Editing a minibinder against a Vibrio DUF2141 domain-containing protein

Target, a DUF2141 domain-containing protein from Vibrio: MKLHKWFMVLSAFVTQAAASEDAVAAATDSLTVEVEVTGIDVARGGDVIVFVFAEEGFPKQHDKALQSKVMPVNGDTQHFEFNVQQSNLAIKVLHDEDGTGKVSKNWTGVYPSEGLGFSNDQKVTLLGAPTYRNSVVNLNEQSARLQIAILYP

Starting binder: DEEEEFEDIVENVSKVLNQGPQPELDPDEVREALKNLRRVINHFRLRVEELREDAEENPDDEEKIELYERAKKFLERAERYYRRLKRILERLQ

A model of the two together, with the target as the first chain:
């Protein structure tokens, strides 16, 4: 007879998936990192995405991120929380204005002008994106509450 | 893909020059960015000429005309950033 209750909880589909992976397992040994994203240009709409990386794939290979979370834009400051199993991480923030991960970056298409943010106040330079070495934070030695500002091109 | 690299070169320069108040730029980084932009410009000068000829040979083909116009605009953007960084470098020396 509990199946009906579980089915009703399943109708809150998003919360159940998050709860089953997040709350119970995390209570044992995980570290909590809080990310405050600032400088959000609300008028652009779309979503803010926060990616949590180890060294592999940082910063451009989003499919190599350890975790990511997406929130619709709803203010100039938004908060994200992650439960992680390692203390050395780099954080990337992306303002994804139209929700597409396409090849529109070539000269035959529209060049994306999306806002970016990185841990340790790292930013794109004339020669490329930030490195993992310069972006990494250690949650055991530093605050697990990070503030990352979005910069727009 | 070489043209994807060229798009990244121009976009990185765009992000640096258009983001907030400009911090003092490292002259060595500016010199390297100028080298990278020269590679883009040299490639696209040839590419734009090829696309112009193809569009002229096919005046009713809207896709060829649009491709030429996009390549031309991209080249012009790269050339504007090159000139802007050149002026920046001259002031740093």
């Amino acid at each position: 007879m509990k199946l009906h209750k579980w089915f009703m909880v399943l109708s809150a589909f998003v919360t159940q998936a998050a709860a089953s992976e997040d709350a119970v397992a995390a209570a044992t040994d995980s570290l909590t990192v809080e990310v405050e994203v600032t400088g959000i240009d609300v008028a652009r709409g779309g979503d803010v995405i926060v990616f949590v990386f180890a060294e592999e794939g940082f910063p451009k290979q989003h499919d190599k991120a350890l975790q990511s979370k997406v929130m619709p834009v709803n203010g100039d400051t938004q908060h994200f929380e992650f439960n992680v199993q390692q203390s050395n991480l780099a954080i990337k923030v992306l303002h994804d204005e139209d929700g597409t991960g396409k090849v529109s970056k070539n000269w035959t298409g529209v060049y994306p002008s999306e806002g970016l943010g990185f841990s340790n106040d790292q930013k794109v330079t004339l020669l490329g994106a930030p490195t993992y070495r310069n972006s990494v934070v250690n949650l055991n030695e530093q605050s697990a509450r990070l503030q990352i500002a979005i910069l727009y091109p | 893909d070489e043209e994807e690299e060229f798009e990244d070169i121009v976009e990185n320069v765009s992000k640096v020059l258009n983001q907030g108040p400009q911090p003092e730029l490292d002259p060595d980084e500016v010199r390297e960015a100028l080298k990278n932009l020269r590679r883009v410009i040299n490639h696209f000068r040839l590419r734009v000429e090829e696309l112009r000829e193809d569009a002229e040979e096919n005046p009713d083909d809207e896709e060829k005309i649009e491709l030429y116009e996009r390549a031309k605009k991209f080249l012009e953007r790269a050339e504007r950033y090159y000139r802007r960084l050149k002026r920046i470098l001259e002031r740093l020396q």

All structures and binding outcomes here came from computation rather than experiment.

Trial 1. N18K replaced an asparagine in the binder's first helix that rested against target P153. The variant was predicted to associate less readily than the parent sequence, the best design so far, and was dropped. K18 still met P153, so the contacts did not explain the loss.

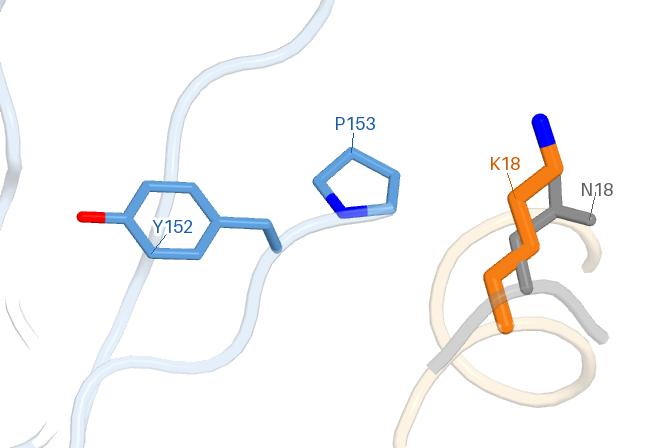
N18K near target Y152 and P153, with the old side chain gray, the new one orange and target residues blue. Each close-up shows one of several predicted models, with close polar atoms joined by dashes; the description keeps to bonds found in a majority of the models.

Trial 2. V30F enlarged a valine in helix 2 that only grazed target L126. Predicted affinity declined sharply, and the edit was discarded. The binder could no longer be placed reliably on the target. The ring may have been too large for the space, disturbing the binder's packing near target L126.

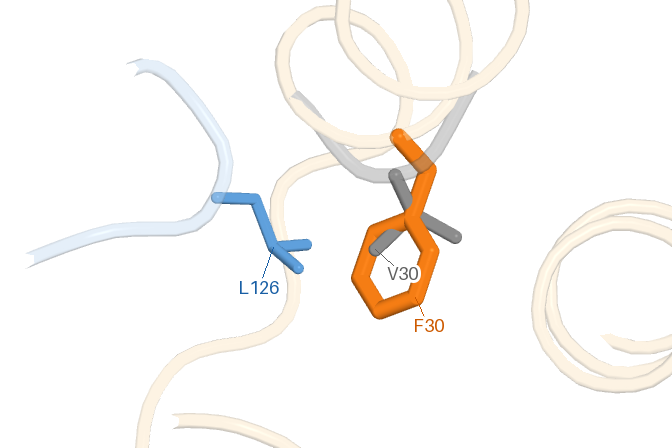
V30F beside target L126.

Trial 3. N18R, F44L and F74W changed a residue in each helix. Binder N18 had touched target P153, while F44 and F74 had lain against target W107. The result was a looser partner in the model, and the parent sequence stayed. No dependable bound structure emerged, and the loss could not be assigned to any one edit.

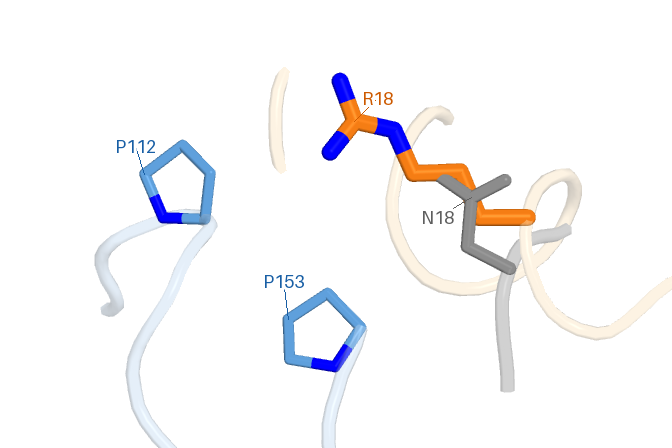
N18R with target P112 and P153.

Trial 4. L25A shortened a leucine in the loop after helix 1, where it had brushed target L126. This form was predicted to grip the target far less tightly and was rejected. Its placement was uncertain. Since the original contact was so light, the leucine may have mattered mainly by supporting the binder's own loop.

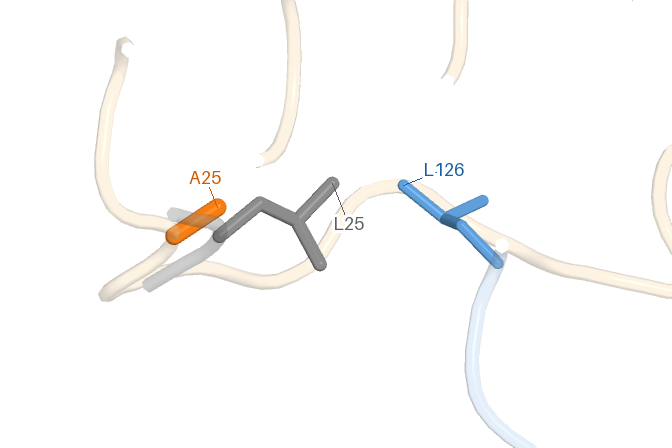
L25A near target L126, with the variant laid onto the parent's pose.

Trial 5. F44L, now alone, removed the helix 2 ring that lay against target W107. According to the model, binding was essentially unaffected, and the parent sequence was retained. L44 made no consistent target contact, and packing was also lost between binder E7 and target K105 and between binder L67 and target W107. These contacts appeared dispensable, and F44L by itself did not account for the loss in trial 3.

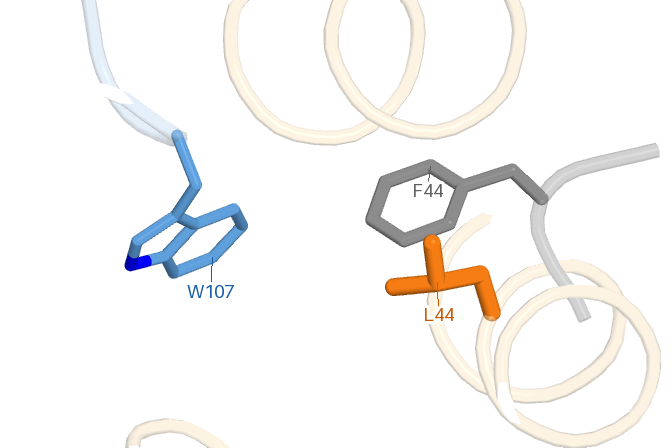
F44L beside target W107.

Trial 6. N18Q, R47Y and L85I came together. Binder N18 had met target P153, R47 in helix 2 had skimmed target W107, and L85 in helix 3 had pressed against target L126. In the prediction, the variant looked like a much worse binder than the parent sequence, and it was set aside. With no trustworthy pose and three simultaneous edits, the cause remained unresolved.

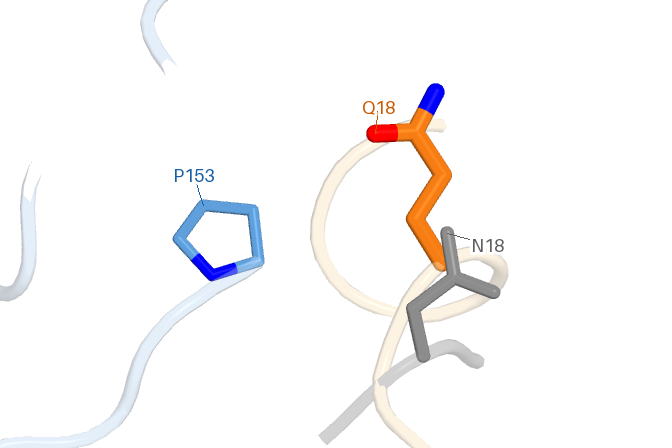
N18Q beside target P153.

Trial 7. L51F put an aromatic ring in place of a helix 2 leucine that touched target W107. The variant was expected to associate about as readily as the parent sequence and was not adopted. F51 also touched W107, suggesting that either hydrophobic side chain served and the ring added little.

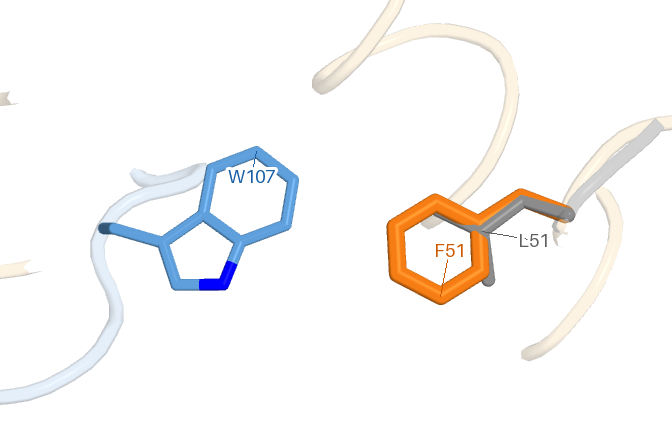
L51F near target W107, with the old binder laid onto the new pose.

Trial 8. N12V replaced a polar helix 1 residue that sat against target V124 and G128. Computed affinity declined, so the parent sequence stood. V12 kept those neighbors and also reached target L126, but the extra hydrophobic contact brought no net benefit. A polar side chain may have better suited the backbone of this target loop, and valine's branching close to the main chain tends to be unfavorable in helices.

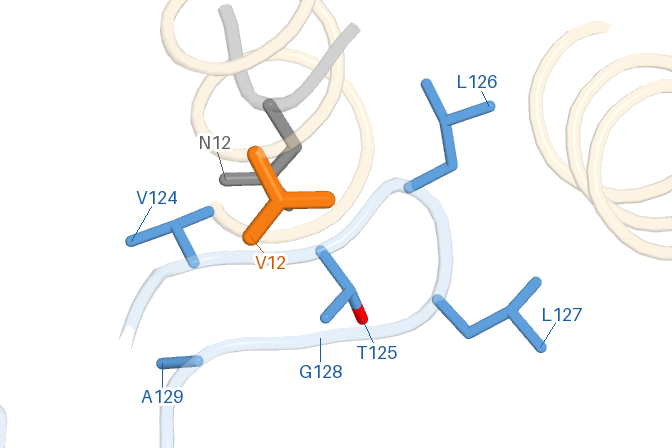
N12V against the target loop from V124 to A129.

Trial 9. E3L, E11W and L25F altered helix 1 and the following loop. Binder E3 had leaned on target W107 and hydrogen-bonded to it, E11 had lacked a stable partner, and L25 had grazed target L126. The modelled result was neither a tighter nor a looser partner, and the edits were not kept. L3 stayed against W107 without the hydrogen bond, W11 reached target P112, and binder F25 and E29 settled against L126. Binder E7 lost its packing with target K105, and binder F74 with W107. Gains and losses may have cancelled. Together with trial 4, this suggested that position 25 needed hydrophobic bulk more than leucine specifically.

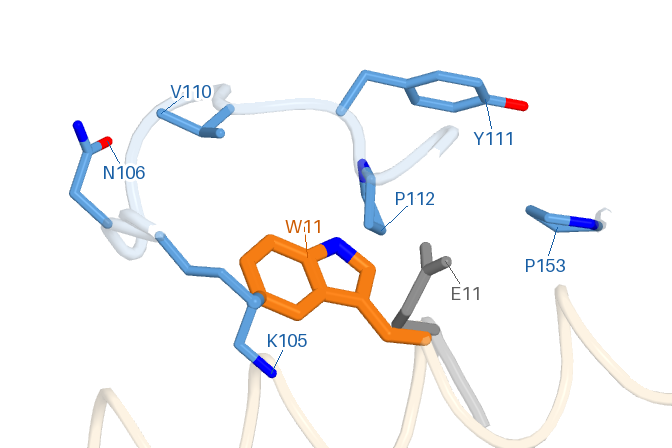
E11W among target residues including K105, Y111, P112 and P153.

Trial 10. K15W replaced a helix 1 lysine that lay across target L116, V124 and P153. This form was predicted to grip the target far more tightly and became the parent sequence. W15 kept those contacts and added target S113, E114, G115, L151 and Y152. Elsewhere, binder F74 gained contact with target T108, while binder E7 lost its packing with target K105. The broad, rigid indole probably filled this largely hydrophobic site more completely than a slender, charged lysine could.

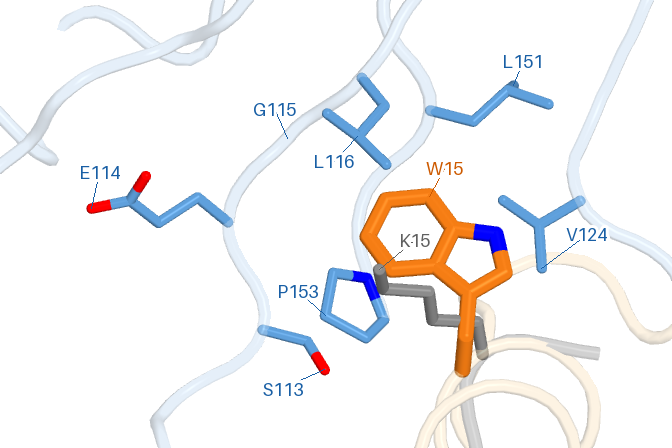
K15W with target S113 through L116, V124, L151 and P153.

Trial 11. F44Y added a hydroxyl to the helix 2 ring next to target W107. The model indicated that binding stayed about the same, and the edit was not carried forward. Y44 had no persistent target contact, and the binder shifted. Its E4 formed a salt bridge with target K60, and its D8 met W107 and hydrogen-bonded to that residue's backbone. Binder E7, N12 and R70 lost their packing with target W107, V124 and T108, respectively. As with leucine, the contact from position 44 seemed expendable.

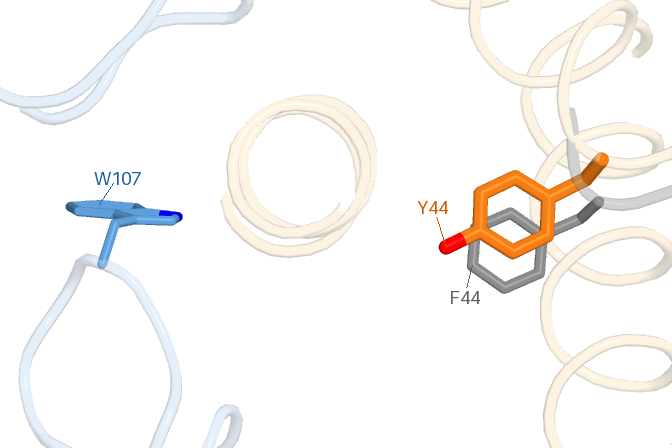
F44Y beside target W107.

Trial 12. V16E introduced a charge in helix 1, where valine had nestled against target V124, T125 and L126. The modelled variant looked like a far worse binder than the parent sequence and was discarded. E16 formed a salt bridge with target K123 and still touched L126, but it lost V124 and T125, and binder F74 parted from target T108. The salt bridge apparently could not repay the lost packing and the cost of holding a carboxylate against a hydrophobic patch.

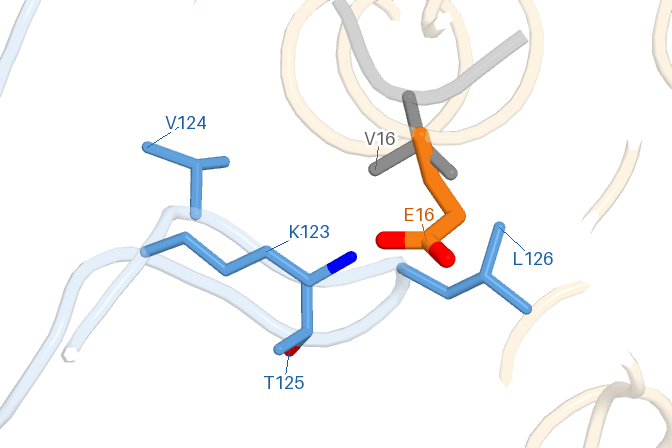
V16E with target K123, V124, T125 and L126.

Trial 13. D8E, E11K and E29D changed three acidic binder residues. In helix 1, D8 had formed salt bridges with target K60 and K105, and E11 had lightly touched target G109, Y111 and S113. In helix 2, E29 had rested on target L127. The variant was predicted to associate far less readily than the parent sequence and was dropped. Its bound arrangement was uncertain. Reversing a charge near the target's lysines may have caused repulsion, although the length changes at positions 8 and 29 could also have contributed.

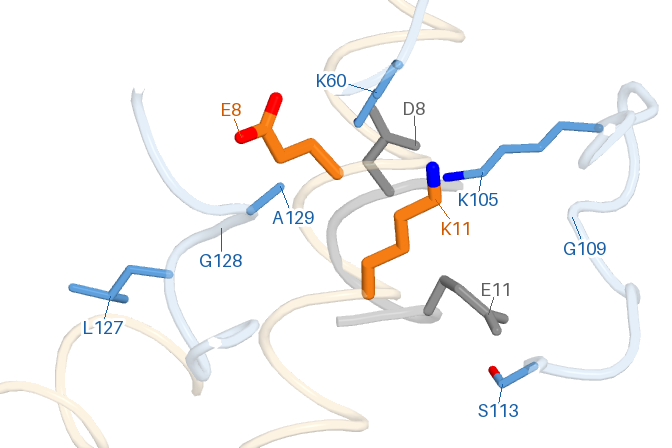
E11K and D8E near target K60, K105, G109 and S113, with the variant laid onto the parent's pose.

Trial 14. Y81D replaced a helix 3 tyrosine that had no lasting contact with the target. Predicted affinity improved, and the variant, carrying K15W and Y81D, became the parent sequence. D81 had no lasting contact either, so the interface offered no explanation. An indirect effect on the binder's shape or overall charge was possible.

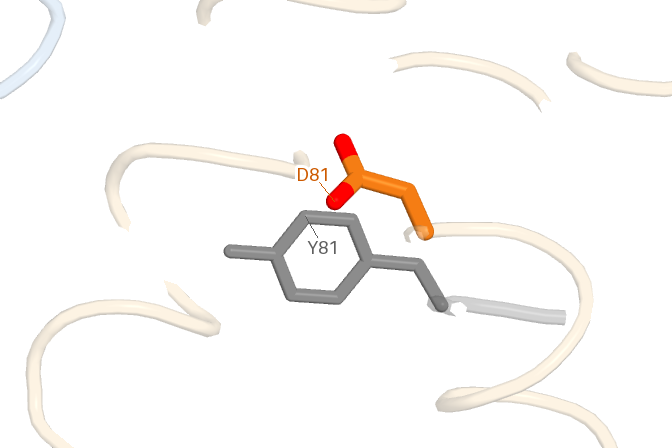
Y81D, with no target residue close enough to be drawn.

Trial 15. E7T, N12D and A71N were combined. In helix 1, E7 had touched target N106 and W107, and N12 had touched target V124 and G128. A71 in helix 3 had no regular partner on the target. The result was predicted to be a tighter partner, and all three edits were kept. T7 retained only N106, N71 remained unengaged, and binder R70 gained contact with W107. D12 preserved the old packing while adding a salt bridge to target K60 and a hydrogen bond to the backbone of target A129. This fitted the polar preference inferred in trial 8, but no variant isolated N12D, so the gain belonged to the combination.

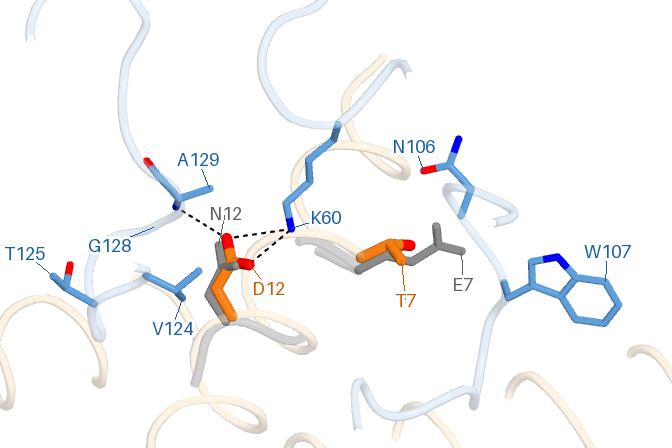
N12D and E7T with target residues including K60, N106, W107, V124, G128 and A129.

The best design overall carried E7T, N12D, K15W, A71N and Y81D. It was predicted to bind far better than the starting binder, and its interface was modelled with confidence.

Final binder: DEEEEFTDIVEDVSWVLNQGPQPELDPDEVREALKNLRRVINHFRLRVEELREDAEENPDDEEKIELYERNKKFLERAERDYRRLKRILERLQ

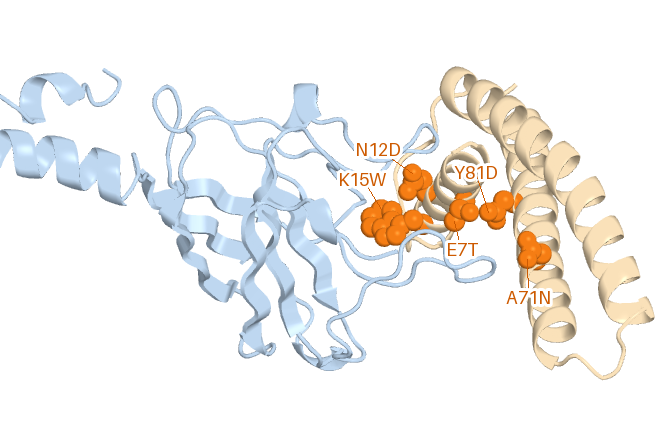
The whole final complex, with the target pale blue, the binder pale orange and side chains that differ from the start as orange spheres.

The predictions favored an interface carried by helix 1 of the binder. At position 15 they favored a large aromatic side chain: tryptophan lay against target P112, L116, V124 and L151 through P153, and hydrogen-bonded to the backbone of target E114. They also favored hydrophobic cover for target L126, supplied by binder V13, V16, L25 and L85. Acidic side chains appeared to suit binder positions 8, 11 and 12, which all formed salt bridges with target K60 in the final model, though their separate contributions were not established. Near target W107, binder positions 44 and 51 tolerated the hydrophobic or aromatic swaps tried singly, without benefit.

The predictions disfavored a negative charge at binder position 16, a small side chain at 25, a bulky ring at 30, valine at 12 and the combined edits to the acids at 8, 11 and 29. They also supported keeping binder N18 beside target P153, since every variant that replaced it fared worse, although only lysine was tried alone.